Scientist: The target is the mRNA interferase RelE/StbE from Bacillaceae: MTSNYRVIIEKKAEKFIKKQDVIRKKQIMKVIEQLQVDPYRVGNVKPVKGSDFETYRYRLGDFRLIYRIHNDELLILVLDIGPRGSIYK

The starting antibody Fv, numbered sequentially along each chain, is: VH: EVQLQQSGAELVKPGASVKLSCTASGFTFPGFYIHWVKQRPEQGLEWIGRINMFTGRTKYDPKFQGKATITADTSSNAAYLQLSSLTSEDTAVYFCARRPRGFAYWGQGTLVTVSS VL: DIVLTQSPASLAVSLGQRATISCRASESVTGRYYDTLHWYQQKPGQPPKLLIYRVSNLASGIPTRFSGSGSRTDFTLTINPVEADDVATYYCQQTLYGRSAFGGGTKLEIK

This is the structural model for those sequences.
Amino acid sequence: MTSNYRVIIEKKAEKFIKKQDVIRKKQIMKVIEQLQVDPYRVGNVKPVKGSDFETYRYRLGDFRLIYRIHNDELLILVLDIGPRGSIYK
Amino acid sequence: EVQLQQSGAELVKPGASVKLSCTASGFTFPGFYIHWVKQRPEQGLEWIGRINMFTGRTKYDPKFQGKATITADTSSNAAYLQLSSLTSEDTAVYFCARRPRGFAYWGQGTLVTVSS
Amino acid sequence: DIVLTQSPASLAVSLGQRATISCRASESVTGRYYDTLHWYQQKPGQPPKLLIYRVSNLASGIPTRFSGSGSRTDFTLTINPVEADDVATYYCQQTLYGRSAFGGGTKLEIK
């Protein structure tokens, strides 16, 4: 699989990922790999309003992953990940 | 090999509308914006807006809200710029452009002349 | 809205000398994850041509006599040495927030 996008994981999201068990870490990394190949062909997403850049919420079981696409830079930002209620603010 | 091919020059009357096209070819990856840029004779560059070619989502400079409408047709890999209620101030060359790495790719430009 | 102010509006430079073009932004255009300031050359009847992207990166096929520098609000395009083919208008551009603005342009002539 050719990766078309680079990814930056924000510190908040990185801290959350580090606390997860091995199975959960692999699940999160698999989602990130899918985003790197083609972020527009990934299921389980809803758009998030209020940004100059396309922003989406991915559902991963009880967790939500917030990512933003800087398409002109071929860059995906993983802004936040956590339990559903913890990322609504 | 990468090309943005624009439609031909337009001569139109004040108050009319015009729709310009920009067809992209030779790109090897999904997902990109097409940007539109205006240049009046002997003047600088003005960014009009952009469209995501896959989602159809647009962003405009506030100056062009209500004047410009950007659309896309993914089956033909084309973007369109519609200009409404034309006046002499709309006489310009209109470019389409694409990233990555700044606007590395530009169309040849389309001259629109608004004349009574 | 971020306004880009270029100076000078025009300049005349002898062949073989250095040309320096300034671009000043009304607020910082250094993004959190990448720089957003770019430079273009435009000759009459042609579309703009990318020279420098993200402040200091040379675009494909552009000679090393072109260089860019700066940060936040103050940026410089340098052409050294100036050659006859460099007669053109030069524009800076910022792309912060997924939108774009161009500077007013600087016309370079050979004296």
């Amino acid at each position: 699989m050719t990766s078309n996008y680079r990814v930056i994981i924000e510190k908040k999201a990185e801290k959350f990922i580090k606390k997860q068990d091995v199975i959960r870490k692999k699940q999160i990394m698999k989602v990130i790999e899918q985003l790197q190949v083609d972020p527009y062909r990934v299921g389980n997403v809803k758009p998030v309003k209020g940004s100059d850049f396309e922003t989406y919420r991915y559902r991963l079981g009880d967790f939500r992953l917030i990512y933003r696409i800087h398409n002109d830079e071929l860059l995906i930002l993983v802004l936040d990940i956590g339990p559903r209620g913890s990322i609504y603010k | 090999e990468v090309q943005l091919q624009q439609s031909g020059a337009e001569l139109v009357k004040p108050g009319a509308s015009v729709k310009l096209s920009c067809t992209a070819s030779g790109f090897t990856f999904p997902g990109f914006y097409i940007h539109w840029v205006k240049q009046r004779p002997e003047q600088g560059l003005e960014w009009i807006g952009r469209i995501n070619m896959f989602t159809g989502r647009t962003k405009y400079d506030p100056k062009f809200q209500g004047k410009a409408t950007i659309t896309a047709d993914t089956s033909s890999n084309a973007a369109y710029l519609q200009l409404s209620s034309l006046t002499s101030e709309d006489t310009a060359v209109y470019f389409c452009a694409r990233r990555p790495r700044g606007f590395a790719y530009w169309g040849q430009g389309t001259l629109v002349t608004v004349s009574s | 809205d971020i306004v880009l102010t270029q100076s000078p509006a025009s300049l005349a430079v002898s062949l073989g000398q250095r040309a320096t073009i300034s671009c000043r932004a009304s607020e910082s255009v250094t993004g959190r994850y990448y720089d957003t300031l770019h430079w273009y050359q435009q000759k009459p009847g042609q579309p703009p041509k990318l020279l420098i992207y993200r402040v200091s990166n040379l675009a494909s096929g552009i000679p090393t006599r072109f260089s860019g520098s700066g940060s936040r609000t103050d940026f410089t395009l340098t052409i050294n040495p100036v050659e006859a083919d460099d007669v053109a208008t030069y524009y800076c551009q910022q792309t912060l927030y997924g939108r774009s603005a161009f500077g007013g342009g600087t016309k370079l002539e050979i004296k």

Colleague: All structures and outcomes here are computed predictions, untested by experiment.

Scientist: What happens with VL Y34F+Y97G?

Colleague: The pair is predicted to be strongly deleterious. VL Y34, in CDR-L1, hydrogen-bonds to target H70 and rests against H70, E73 and L75, while VL Y97, in CDR-L3, meets target D52. The edits remove a hydroxyl and a whole side chain, but the mutant cannot be placed reliably, and either loss could be responsible.

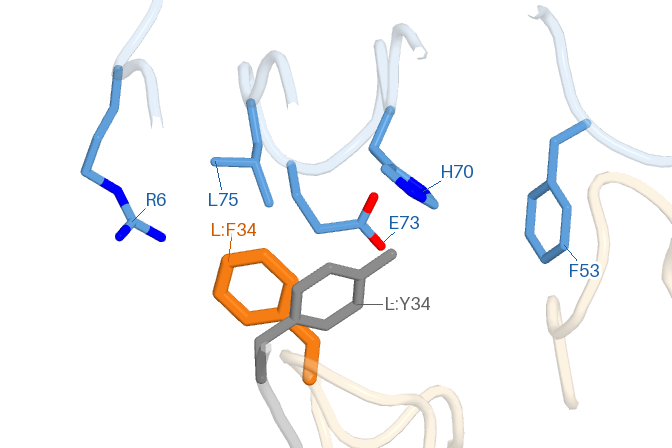
VL Y34F near target H70, E73 and L75, with the old side chain gray, the new one orange and target residues blue. In every panel, a dashed line is a polar contact in that particular model; the text goes by what most predictions agree on, which may be fewer bonds.

Scientist: What about VH H35I, in CDR-H1?

Colleague: It is predicted to be highly deleterious. The histidine hydrogen-bonds to target D72, which an isoleucine side chain cannot do. That loss is a plausible cause, though there is no dependable model of the new complex.

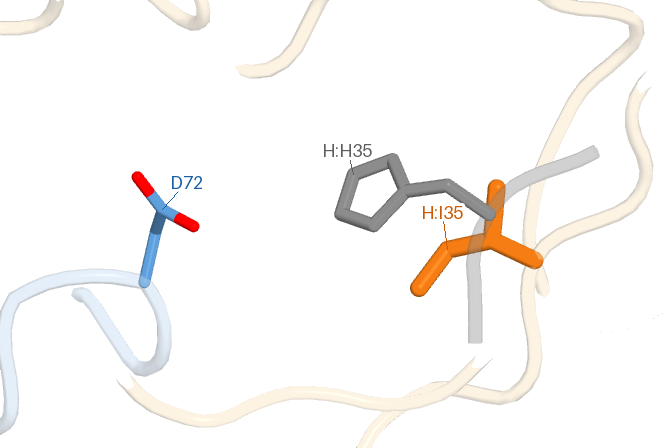
VH H35I beside target D72.

Scientist: And VH F32Y, in the same loop?

Colleague: That edit is predicted to be beneficial and gives the new running best. Both rings only graze target N71, and VH R50 loses its hydrogen bond to the backbone of target D52, so the contacts do not explain the gain.

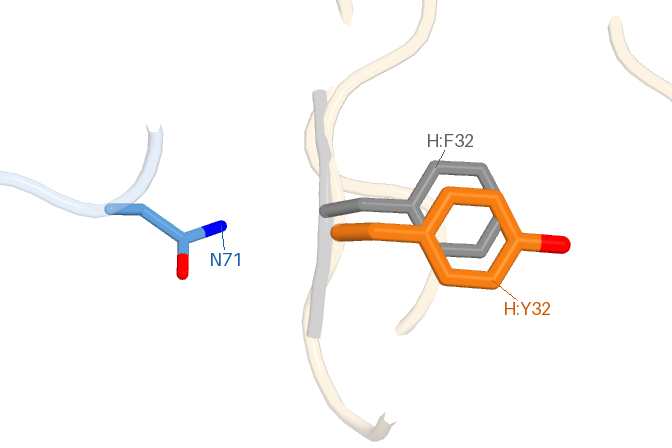
VH F32Y beside target N71.

Scientist: How does VL Y97N fare on that background?

Colleague: The prediction is strongly deleterious. The tyrosine lies against target D52, whereas asparagine meets target F53. The salt bridge from VH K59 to target D52 disappears, as does VH F54's contact with target R41. The large ring may help seat the target loop carrying D52.

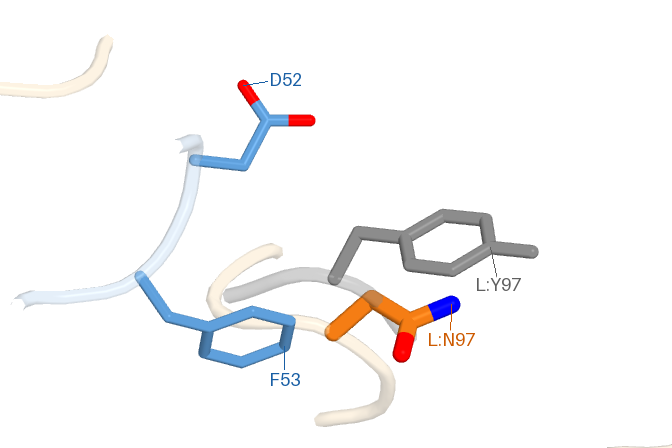
VL Y97N with target D52 and F53.

Scientist: What does VH Y33K do in CDR-H1?

Colleague: It is predicted to be deleterious by a wide margin. The tyrosine hydrogen-bonds to target E54 and leans on N71 and D72. Lysine forms a salt bridge with target D72, but the binder shifts, breaking hydrogen bonds from VH H35 to target D72 and from VH N52 to target Y40 and E54. The new charge pair apparently cannot repay that disruption.

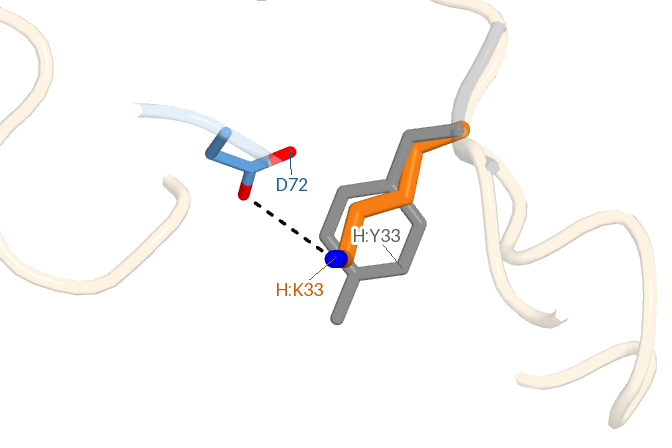
VH Y33K near target D72, with the old binder laid onto the new pose.

Scientist: What about VH T55N+P100W?

Colleague: Together they are predicted to be severely deleterious. VH T55, in CDR-H2, touches target Y40 and hydrogen-bonds to E54, while VH P100, in CDR-H3, just brushes target D72 and L74. Asparagine may spoil the hydrogen bond or tryptophan may be too bulky, but the mutant's placement is uncertain and neither edit is isolated.

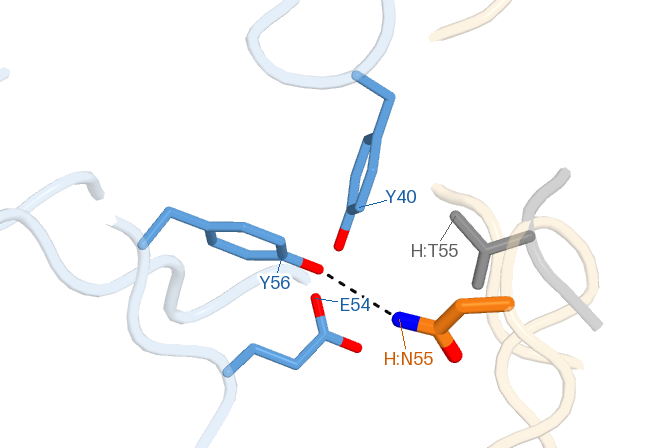
VH T55N with target Y40, E54 and Y56.

Scientist: And VL Y33K, in CDR-L1?

Colleague: A strongly deleterious effect is predicted. The tyrosine lies across target I8, E10 and L77 and hydrogen-bonds to E10. Lysine could in principle pair with that glutamate, yet no reliable arrangement emerges. The hydrophobic patch probably needs a ring to cover it.

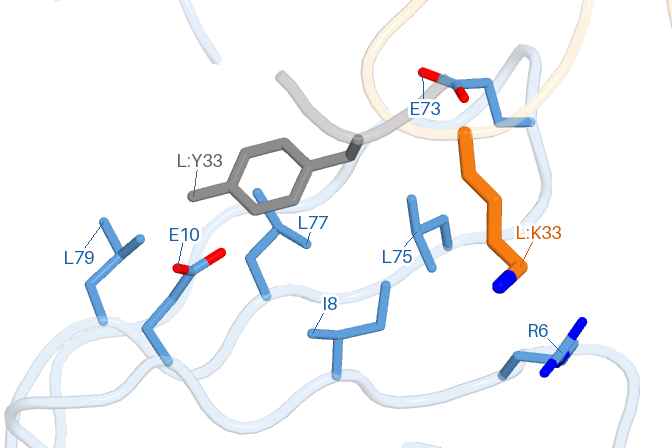
VL Y33K near target I8, E10, L77 and their neighbors.

Scientist: How does VH P100G compare?

Colleague: It is predicted to be neutral, so the running best keeps proline. Glycine, like proline, hardly reaches target D72 and L74, suggesting there is little packing to lose. Elsewhere, VH Y33 loses its hydrogen bond to target E54, and VL R54 nears the similarly charged target R6.

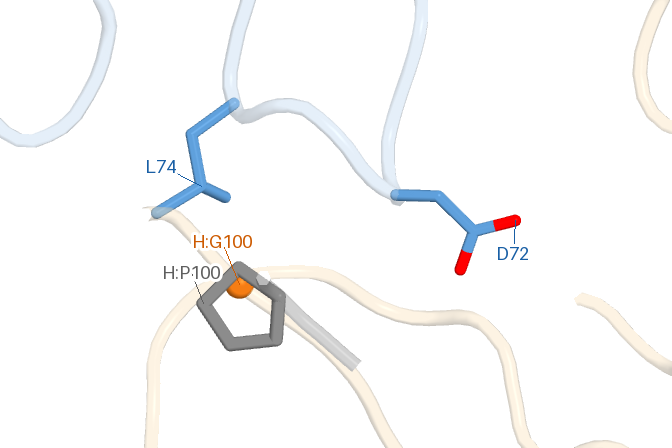
VH P100G with target D72 and L74.

Scientist: What about VH P30A, in CDR-H1?

Colleague: That one is predicted to be highly deleterious. The proline only skims target N4 and Y5, and the mutant has no trustworthy pose, so contacts offer no explanation. Proline's rigidity might hold the loop in shape.

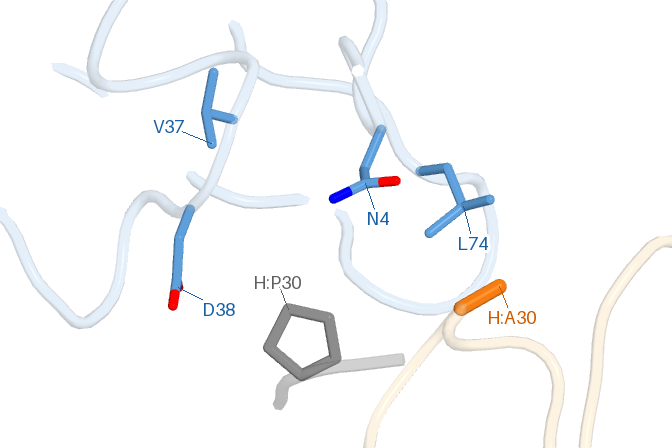
VH P30A laid onto the earlier design's pose, near target N4, V37, D38 and L74.

Scientist: And VH P100V?

Colleague: Valine is predicted to be beneficial, and it joins VH F32Y in the running best. It settles against target L74, which proline scarcely reaches. Its neighbor VH R101 gains a backbone-to-backbone hydrogen bond with target D72 and contact with E73, although it also approaches the positive target R6, and VH R99 stops resting on target D72. A compact hydrophobic side chain seems to suit the leucine, supplying packing that glycine cannot.

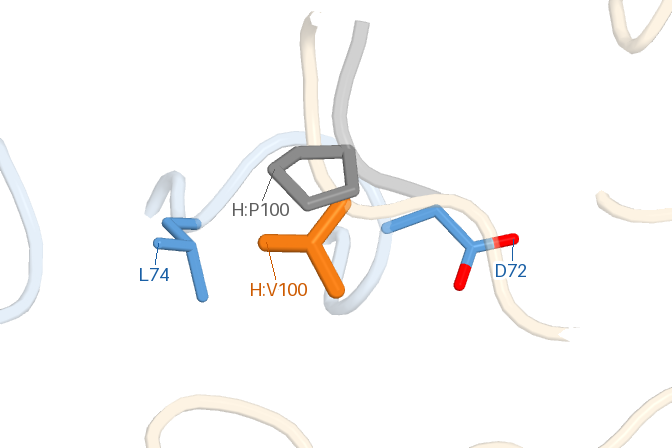
VH P100V with target D72 and L74.

Scientist: What does VL Y34F+Y97H do?

Colleague: This mutant is predicted to be strongly deleterious. Phenylalanine keeps the packing against target H70, E73 and L75 but lacks the hydrogen bond to H70. Histidine leaves target D52 and only grazes F53. VH K59 also lets go of target D52, echoing VL Y97N, and VH T55 loses its bond to target E54. Either edit could contribute.

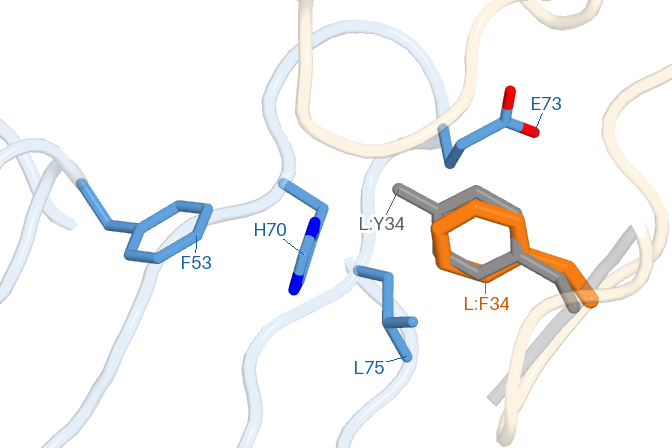
VL Y34F with target F53, H70, E73 and L75.

Scientist: How about VH H35R?

Colleague: The predicted effect is sharply deleterious. Arginine replaces the hydrogen bond to target D72 with a salt bridge, but VH T55 loses its hydrogen bond to target E54. Taken with isoleucine, this suggests the site needs a polar group of about histidine's size, and charge alone is insufficient.

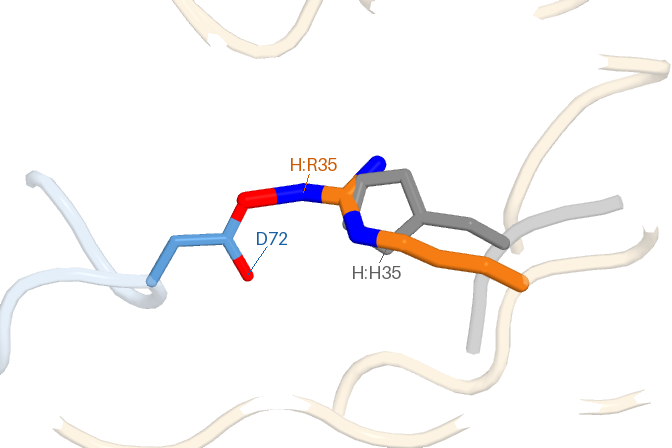
VH H35R beside target D72.

Scientist: What happens with VH Y33N + VL A59G?

Colleague: The combination is predicted to be beneficial, and both edits enter the running best. VH Y33 hydrogen-bonds to target E54 and touches N71; asparagine instead hydrogen-bonds to target D72. VH F54 loses contact with target R41. VL position 59, in CDR-L2, makes no lasting target contact before or after. A short amide may fit beside the aspartate better than a long lysine, but neither edit can be credited alone.

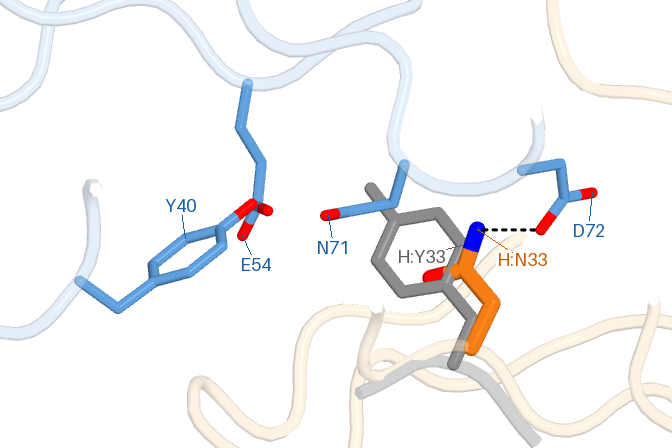
VH Y33N with target Y40, E54, N71 and D72.

Scientist: And VH F54Y + VL Y97N?

Colleague: That pair is predicted to be deleterious. Either ring at VH position 54, in CDR-H2, lies against target Y40, but the VL asparagine gives up tyrosine's packing on target D52 and merely skims D52 and F53. VH P30 also loses contact with target L74, and the VH G31 backbone loses its hydrogen bond to target Y5. The direction matches VL Y97N alone, leaving the effect of VH F54Y unclear.

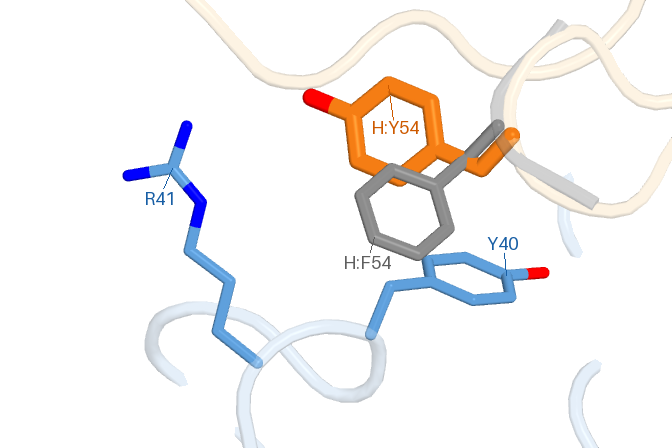
VH F54Y with target Y40 and R41.

Scientist: What about VH Y32D + VL R54S?

Colleague: They are predicted to be highly deleterious. In the running best, VH Y32 now hydrogen-bonds to target D38 and rests on D38 and Y40; aspartate only brushes target N71. Serine, in CDR-L2, removes a positive charge near target R6 but also the salt bridge to target E73. VH R99 gains a salt bridge with target D72, while VH P30, G31 and T55 lose contacts. An aspartate may be unwelcome near target D38, though the edits cannot be separated.

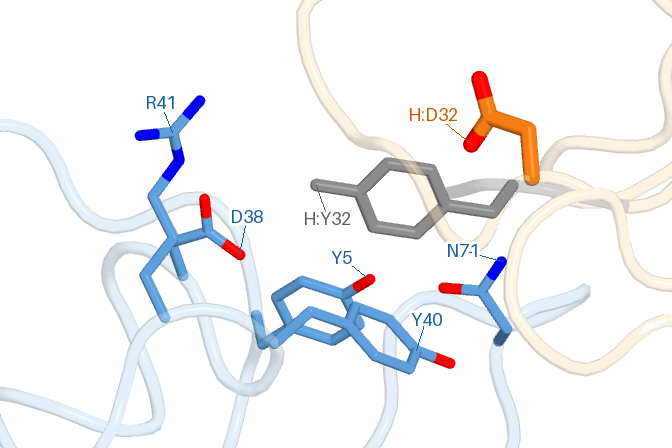
VH Y32D near target D38, Y40 and N71.

Scientist: How does VL Y34Q+R54Y fare?

Colleague: The prediction is severely deleterious. Glutamine loses tyrosine's hold on target H70, E73 and L75 and just reaches R6. The new tyrosine only grazes target E73, where arginine forms a salt bridge. The binder shifts, and VH G31 and Y32 lose their hydrogen bonds to target Y5 and D38. The original VL residues may jointly help orient the Fv.

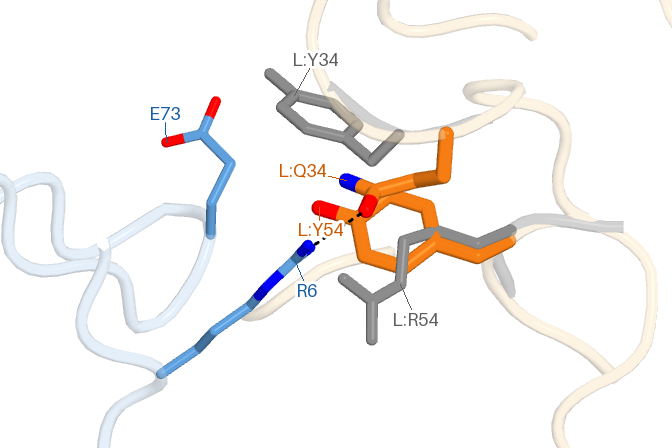
VL Y34Q+R54Y near target R6 and E73, with the old binder laid onto the new pose.

Scientist: Which design is best overall?

Colleague: It carries VH F32Y+Y33N+P100V and VL A59G. Together these edits are predicted to be strongly beneficial relative to the start, and the interface is modelled with confidence.

Its sequence is: VH: EVQLQQSGAELVKPGASVKLSCTASGFTFPGYNIHWVKQRPEQGLEWIGRINMFTGRTKYDPKFQGKATITADTSSNAAYLQLSSLTSEDTAVYFCARRVRGFAYWGQGTLVTVSS VL: DIVLTQSPASLAVSLGQRATISCRASESVTGRYYDTLHWYQQKPGQPPKLLIYRVSNLGSGIPTRFSGSGSRTDFTLTINPVEADDVATYYCQQTLYGRSAFGGGTKLEIK

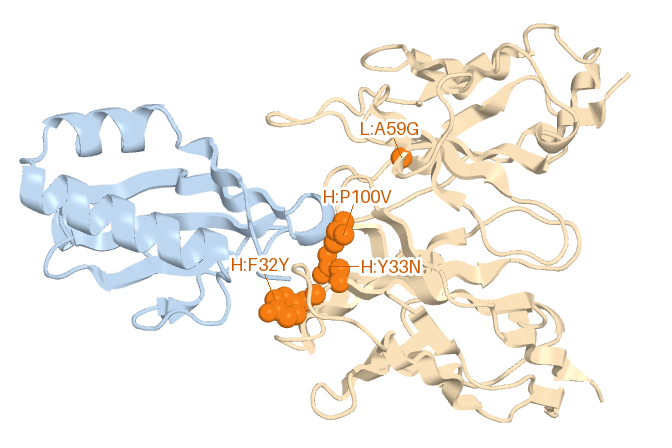
The whole final complex, with the target pale blue, the binder pale orange and side chains that differ from the start as orange spheres.

Scientist: So what does this target want from a binder?

Colleague: The predictions favor well-fitted polar partners for its acidic residues. Modest-sized hydrogen bonders, VH N33 and H35, meet target D72, while VH N52 and T55 meet target E54. Salt bridges join VH K59 to target D52, VH R99 and VL R54 to target E73, and VL R32 to target E10.

They also favor tyrosines: VL Y33 over target I8, E10 and L77, VL Y34 at target H70 and L75, VL Y97 at target D52, and VH Y32 at target D38 and Y40. VH F54 adds a ring against target Y40, and the compact hydrophobic VH V100 and P30 cover target L74.

They disfavor long positive side chains at VH 33 and 35, even when a salt bridge forms, as well as isoleucine at VH 35, alanine in place of VH P30, and replacement of the contacting VL tyrosines.